The target is a DUF2785 domain-containing protein from Mammaliicoccus sciuri: MLDRSFSALIIGIVVEYLEEHEQLSQDVYEKIINLSIDYMDKETDVRGYVQGTGWIHSIAHGSDLLATCVRSKYYSGDCNKVILKVIAKKLYQLNTDLSCYIDDEDERQAFIIEALLENGLTDQELSNWVSELFVSVNQTDLNQSEEAYLSYFRIRKNIKDFLKTLYFRLKFNQKYQVTQDKIEEILNKLYLELTQQGE

The starting binder is a nanobody: QVQLQESGGGLVQSGGSLRLSCAASRNVDILHYMGWYRQAPGNQRELVASINFVDIINYVDSVKGRFTISRDIAENTVYLQMNSLNPEDTAVYYCKGVTVENGDTNDYWGKGTQVTVSS

Predicted complex (target, then binder):
């Protein structure tokens, strides 16, 4: 995990350098974006800082790398859907101890969304994707096991934190009102469900 | 409106295998969650296995390693491969699908298929 995470960081720096100096070819770019998507799809270590070890930050580094790839002049938009799917998959990812994101991974994942919006993702497409994020976790059988019970709360925390971060990124840019309204609707519905619990 | 139809249930001896299918009546690329549930007489309906829109799979502990959920998007079908069956697996098995339309979810259930495992 440390080697993979450090490699993702270095590759991101290298891609920026090569493109800035007009030394990035389309063939190399296509390998890098495909490896970056595959890295994010398969990475299960969602830890940030680990006491005694230092920064792992695999998902943050993968997110920075993906955002860099989306900003490249070689990005065609063909990967929009698969990248959104991978982001959603990582929001559902917990460590083996069921820990969720606590070290700004939501902010790094939001950079990918911002890059996608700059490169052809529409407000309506993002709004649709946002509306789907809670559907699966809301199917959790809370009585199945302690693992299912904890996972329900931890995955919902990942999604809520990400949506709050994304909301303010969009609001500060004064753009993408359809998605802003959808996020408000979703978060208000969760608030109302919480305040109406009991009976 | 989506209709879900289970098939593949039946009677099998302990240690045997069955494959359940859940076919959707319409294109189901809009199904954001598919799950298999079961209900034995006198018990509550329980989740067995699920697959979500990002292909994350969940199994109840009692079936891990024995059951495999999969889907074929082109055929709009979700499968449950059940191996090493034992009498405790005897139940009516239901398929559940969930769609999202404009932020609202819609739940669809199949009518169920009986699985009976004899000793």
């Amino acid at each position: 995990m440390l080697d993979r995470s450090f490699s993702a960081l270095i590759i991101g720096i290298v891609v920026e350098y090569l493109e800035e100096h007009e030394q990035l070819s389309q063939d190399v770019y296509e390998k890098i974006i495909n490896l970056s998507i595959d890295y994010m799809d398969k990475e299960t270590d969602v830890r940030g800082y680990v006491q005694g070890t230092g920064w792992i930050h695999s998902i943050a580094h993968g997110s920075d790398l993906l955002a860099t790839c989306v900003r490249s002049k070689y990005y065609s938009g063909d990967c929009n859907k698969v990248i959104l799917k991978v982001i959603a998959k990582k929001l559902y990812q917990l460590n083996t101890d069921l820990s969720c994101y606590i070290d700004d991974e939501d902010e790094r994942q939001a950079f990918i969304i911002e890059a996608l919006l700059e490169n052809g993702l529409t407000d309506q497409e993002l709004s649709n994707w946002v509306s789907e994020l809670f559907v699966s976790v809301n199917q959790t059988d809370l009585n199945q096991s302690e693992e299912a019970y904890l996972s329900y709360f931890r995955i919902r925390k990942n999604i809520k934190d990400f949506l709050k971060t994304l909301y303010f990124r969009l609001k500060f840019n004064q753009k993408y009102q359809v998605t802003q309204d959808k996020i408000e609707e979703i978060l208000n519905k969760l608030y109302l469900e919480l305040t109406q619990q009991g009976e | 409106q989506v209709q879900l139809q289970e098939s593949g249930g039946g009677l099998v001896q302990s240690g045997g295998s069955l494959r359940l299918s859940c076919a959707a009546s319409r294109n189901v690329d809009i199904l954001h969650y598919m799950g298999w549930y079961r209900q034995a007489p006198g018990n509550q309906r329980e989740l067995v296995a699920s697959i979500n829109f990002v292909d994350i799979i969940n199994y109840v502990d009692s079936v891990k390693g024995r059951f495999t959920i999969s889907r074929d998007i082109a055929e709009n079908t979700v499968y449950l491969q059940m191996n090493s069956l034992n009498p405790e697996d005897t139940a009516v098995y239901y398929c559940k699908g969930v769609t999202v339309e404009n932020g609202d979810t819609n739940d669809y259930w199949g009518k169920g298929t009986q699985v009976t495992v004899s000793s």

Residues are numbered sequentially along each chain, rather than by an antibody scheme. All structures and outcomes here are computed, so every statement about binding is a prediction from a modelled interface.

The site is largely helical. The nanobody's CDR2 lies against target K85, A88, K89 and Y92 and reaches S136, while CDR1 and CDR3 meet target E132, V135 and Q139. Each variant is compared with the parent sequence, the best design up to that point.

## Glutamine at position 33

The CDR1 replacement Y33->Q ranks worse and is discarded. The tyrosine packs against target Q139, whereas glutamine only grazes target V135. The nanobody shifts, and although its Y37 finds target D141, the hydrogen bonds from binder N52 to target S136 and binder K96 to target Q139 are lost. The ring may help hold the original pose.

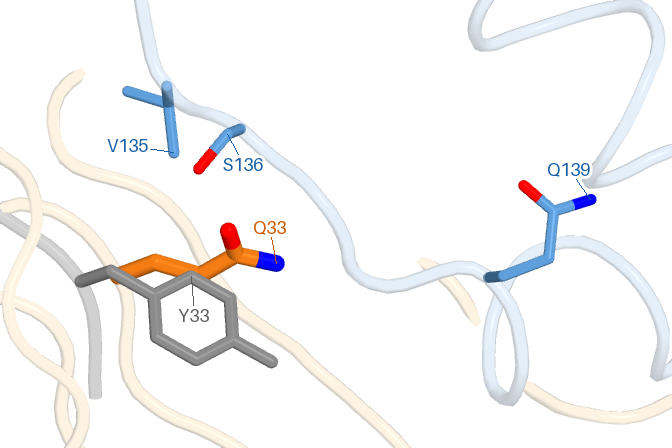
Y33->Q near target V135, S136 and Q139, with the old side chain in gray, the new one in orange and target residues in blue. Only one of the repeated predictions is pictured each time, with dashes for its possible hydrogen bonds; some don't hold up in repeat predictions, and the text doesn't count them.

## Leucine at position 54

V54->L in CDR2 leaves the ranking essentially unchanged, so valine stays. Leucine still lies against target K85 and A88 but trades K89 for Y92, while neighbouring binder F53 loses target A88 and Y92. The longer side chain appears to redistribute the packing without improving it.

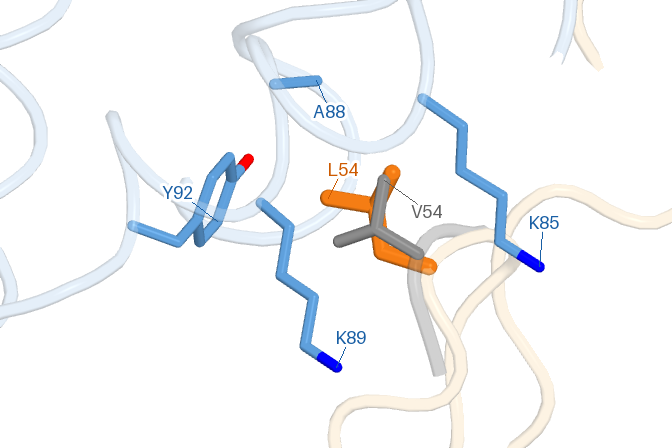
V54->L beside target K85, A88, K89 and Y92.

## Tyrosine at position 55

D55->Y, also in CDR2, is expected to reduce affinity and is not kept. Aspartate forms a salt bridge with target K85, which the uncharged tyrosine scarcely reaches. Losing the charge pair without gaining useful packing is the likely cost.

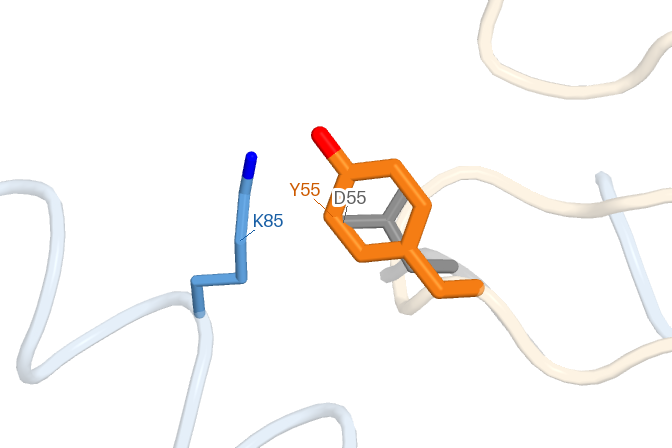
D55->Y beside target K85.

## Positions 55 and 59

With D55->E + Y59->H, both in CDR2, the variant ranks level with the parent sequence, which is retained. Glutamate preserves the negative charge and the salt bridge to target K85. Histidine, like the tyrosine before it, makes only glancing contact with target Q144.

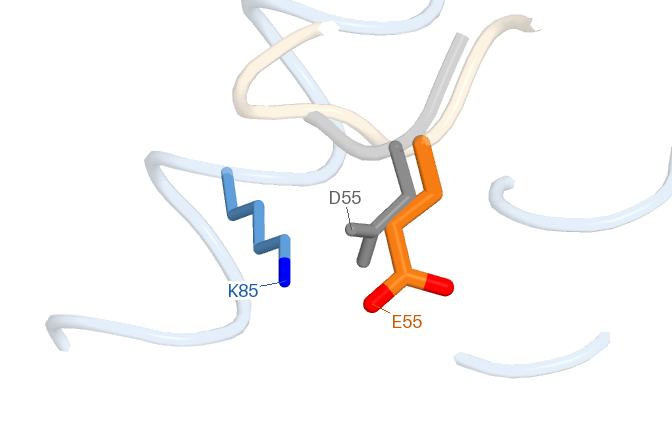
D55->E beside target K85.

## Histidine at position 58

No appreciable change in predicted affinity follows N58->H, and it is not adopted. The CDR2 asparagine has no stable contact, while histidine hydrogen-bonds to Q144 in a target loop. A peripheral bond of this kind may offer little over bonding to water.

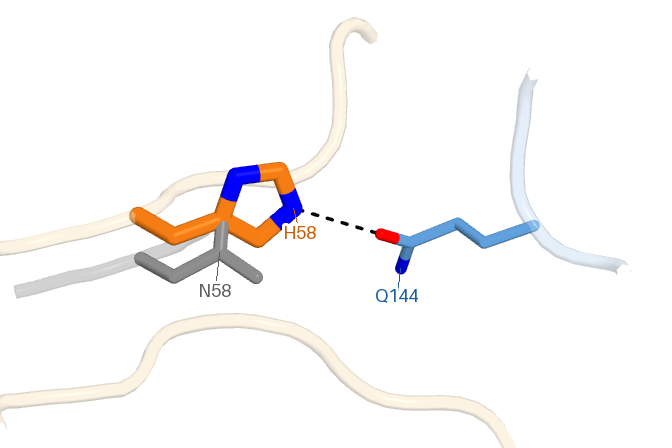
N58->H beside target Q144.

## Positions 32 and 107

H32->S + D107->E ranks better and becomes the parent sequence. In CDR1, serine keeps histidine's hydrogen bond to target E132 and its packing on E132 and V135. In CDR3, glutamate just brushes target Q139, where aspartate had no stable partner.

The surrounding contacts rearrange. Binder Y33 gains target S136, binder F53 gives up target Y92 and gains E132, and binder V54 trades target A88 for Y92. The salt bridge from binder D55 disappears, so it is dispensable in this arrangement. A smaller residue at 32 may let the loops settle differently, but neither replacement is tested alone.

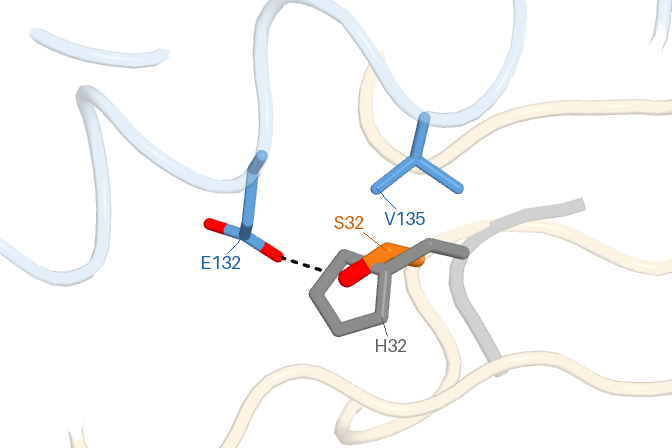
H32->S beside target E132 and V135.

## Positions 54 and 103

The pair V54->I + G103->S ranks about the same and is set aside. Isoleucine adds target A88 to valine's contacts. In CDR3, serine retains glycine's backbone hydrogen bonds to target N128 and K182 and adds bonds to Q124, S127 and S131, although binder N102 loses its backbone bond to target N128. The richer network brings no predicted gain, and the contacts do not reveal why.

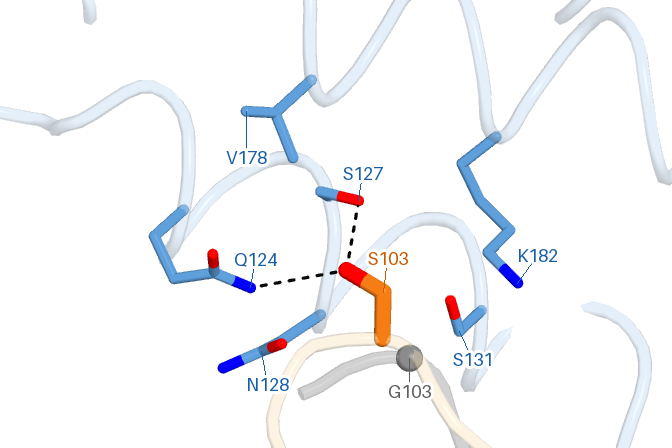
G103->S among target Q124, S127, N128, S131, V178 and K182.

## Positions 33 and 107

Y33->R + E107->V is expected to reduce affinity sharply and is rejected. No reliable binding pose emerges, so the new contacts cannot be described. The parent's tyrosine rests on target V135, S136 and Q139, an uncharged patch that may suit arginine poorly. The glutamate lies at the margin of target Q139, but its replacement could also contribute.

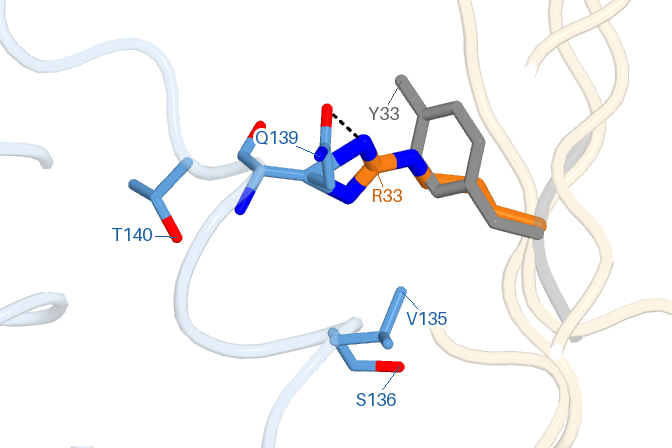
Y33->R with target V135, S136, Q139 and T140.

## Positions 52 and 53

The CDR2 variant N52->S + F53->P ranks far worse, and the parent sequence stands. The shorter serine loses asparagine's hydrogen bond to target S136. Proline gives up phenylalanine's packing on target A88 and E132 and only skims K85 and S136. Contacts also vanish from binder S32, V54 and N102, spanning all the CDRs. Lost bonding, lost bulk and proline's constrained backbone are all plausible causes.

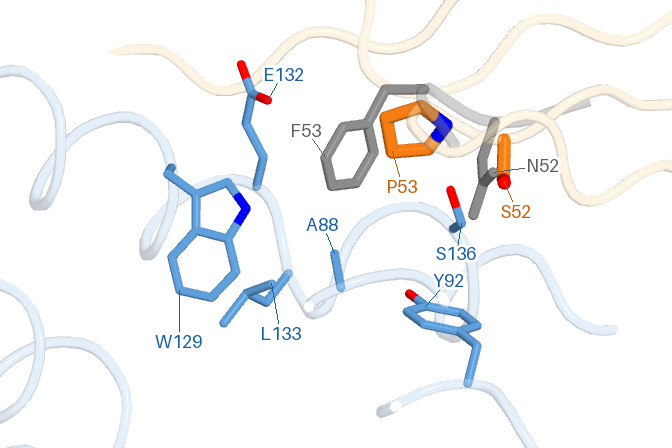
N52->S + F53->P among target A88, Y92, W129, E132, L133 and S136.

## Isoleucine at position 98

V98->I in CDR3 is expected to enhance affinity and is carried into the parent sequence. Valine here packs on target V135, while isoleucine covers both V135 and Q139. Binder F53 also regains target Y92. The extra methylene probably fills space along the helix while preserving a branched, nonpolar shape.

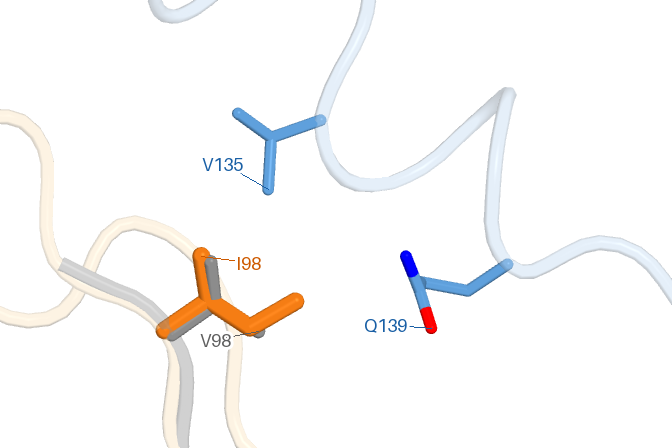
V98->I beside target V135 and Q139.

## Glutamate at position 104

D104->E makes no real difference to the ranking and is left out. Neither acid at this CDR3 position contacts the target consistently, so the added length has no evident partner.

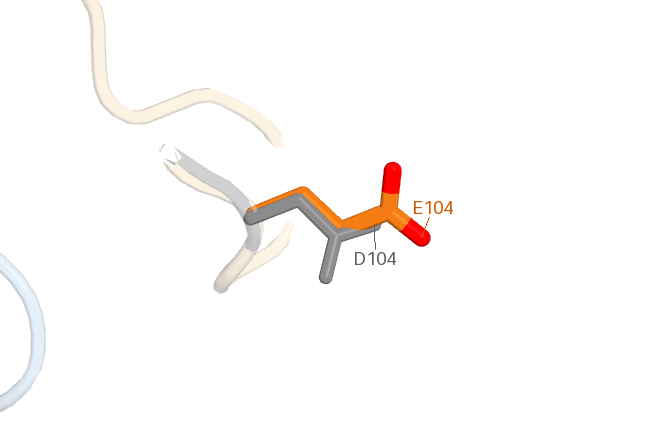
D104->E, with no target residue close enough to be drawn.

## Threonine at position 33

A large fall in predicted affinity accompanies Y33->T, which is dropped. Tyrosine packs on target S136 and Q139, but threonine makes only faint contact with these and V135. Binder S32 loses its hydrogen bond to target E132, and binder F53 and V54 both leave target Y92. Threonine seems too short to support this part of the interface.

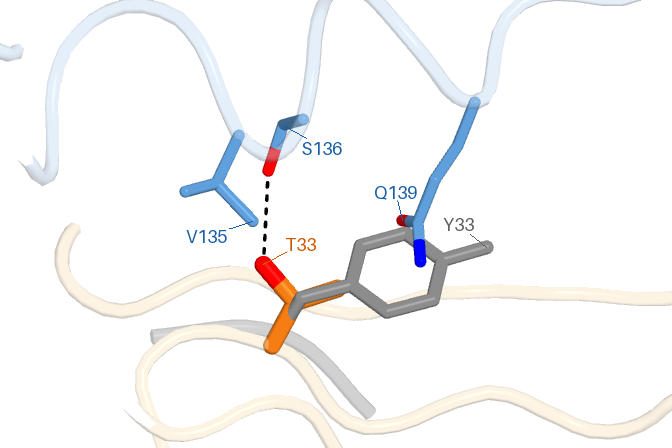
Y33->T beside target V135, S136 and Q139.

## Leucine at position 33

Y33->L ranks much worse, so tyrosine remains. Leucine keeps the packing on target S136 and Q139 and adds V135, while binder F53 loses target Y92. These changes hardly explain so large a fall. A flat, polar-tipped ring may fit here in a way that aliphatic bulk cannot.

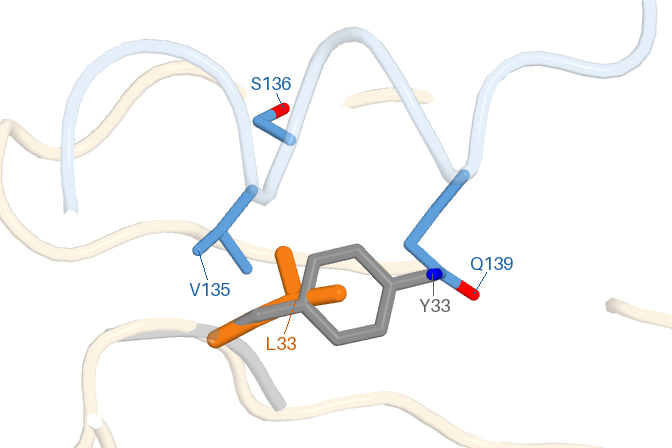
Y33->L beside target V135, S136 and Q139.

## Positions 98 and 100

The CDR3 variant I98->D + V100->K ranks far below the parent sequence and is discarded. It yields no dependable pose. In the parent, isoleucine covers target V135 and Q139, and valine lies on target S131 and E132. Burying charges in place of this nonpolar packing is probably costly, even with an acidic target residue near the lysine, though the two effects cannot be separated.

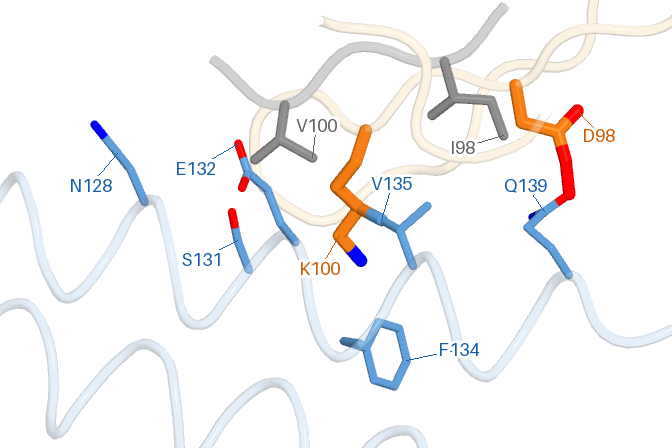
I98->D + V100->K with target N128, S131, E132, F134, V135 and Q139.

## Arginine at position 96

Predicted affinity declines with K96->R, and lysine is retained. Both residues hydrogen-bond to target Q139 from the base of CDR3, but with arginine, binder F53 and V54 lose target Y92. The broader guanidinium group may preserve the local bond while altering how the nanobody sits.

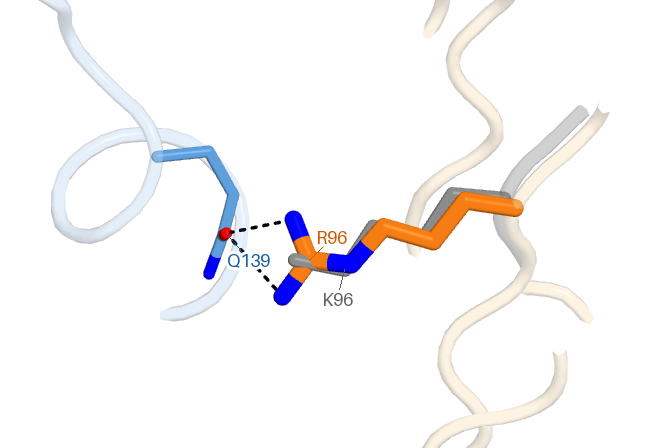
K96->R beside target Q139.

## Histidine at position 33

Y33->H ranks worse and is not taken forward. Histidine keeps tyrosine's packing partners, adds target V135 and hydrogen-bonds to target S136, yet binder F53 and V54 lose target Y92. The penalty is milder than with threonine or leucine, suggesting that a smaller polar ring partly substitutes for tyrosine.

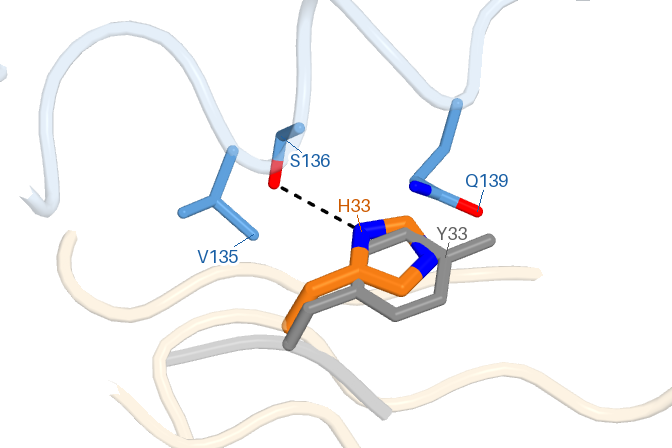
Y33->H beside target V135, S136 and Q139.

## Positions 33 and 54

Y33->W + V54->I is expected to reduce affinity, leaving the parent sequence in place. Tryptophan adds target V135 to tyrosine's contacts and isoleucine adds target A88 to valine's, while binder F53 loses target Y92. Since V54->I appeared earlier in a neutral variant, the bulkier ring is the likelier cause, although it is not isolated here.

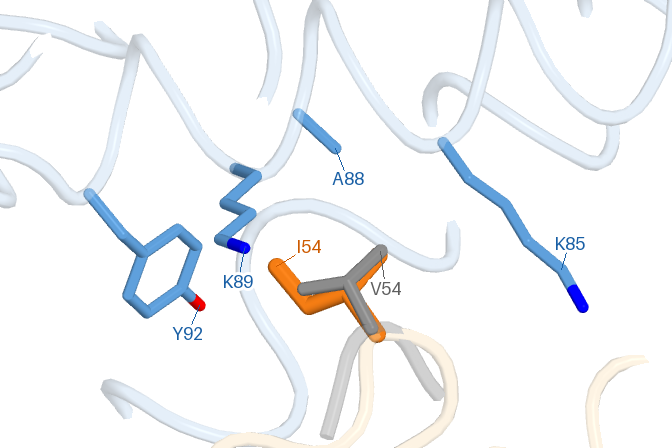
V54->I beside target K85, A88, K89 and Y92.

## The resulting interface

The best design carries H32->S + V98->I + D107->E and ranks better than the start, with a moderately confident predicted interface. Its sequence is: QVQLQESGGGLVQSGGSLRLSCAASRNVDILSYMGWYRQAPGNQRELVASINFVDIINYVDSVKGRFTISRDIAENTVYLQMNSLNPEDTAVYYCKGITVENGDTNEYWGKGTQVTVSS

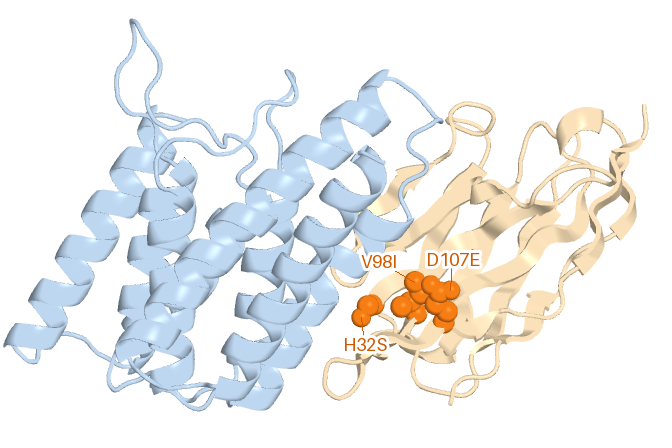
The final complex, with the target in pale blue, the binder in pale orange and side chains that differ from the start as orange spheres.

The predictions favor close, mostly uncharged packing along the target helix bearing E132, V135, S136 and Q139. On the binder, this means tyrosine at 33, preferred over every alternative tried, isoleucine at 98 and a nonpolar residue such as valine at 100. Binder S32, N52 and K96 supply hydrogen bonds to target E132, S136 and Q139 respectively, while the backbone of binder N102 and G103 holds target N128. In CDR2, F53 and a branched aliphatic residue at 54 cover the patch around target Y92, assisted by I56. An acid at binder position 55 fares better than tyrosine, although the final design lacks the salt bridge.

The predictions disfavor replacing binder Y33, substituting arginine at 96, charging 98 and 100 together, or putting serine and proline at 52 and 53. Variants that add hydrogen bonds at 58 or 103 bring no expected benefit, so additional contacts appear to matter less than the fit of the central side chains.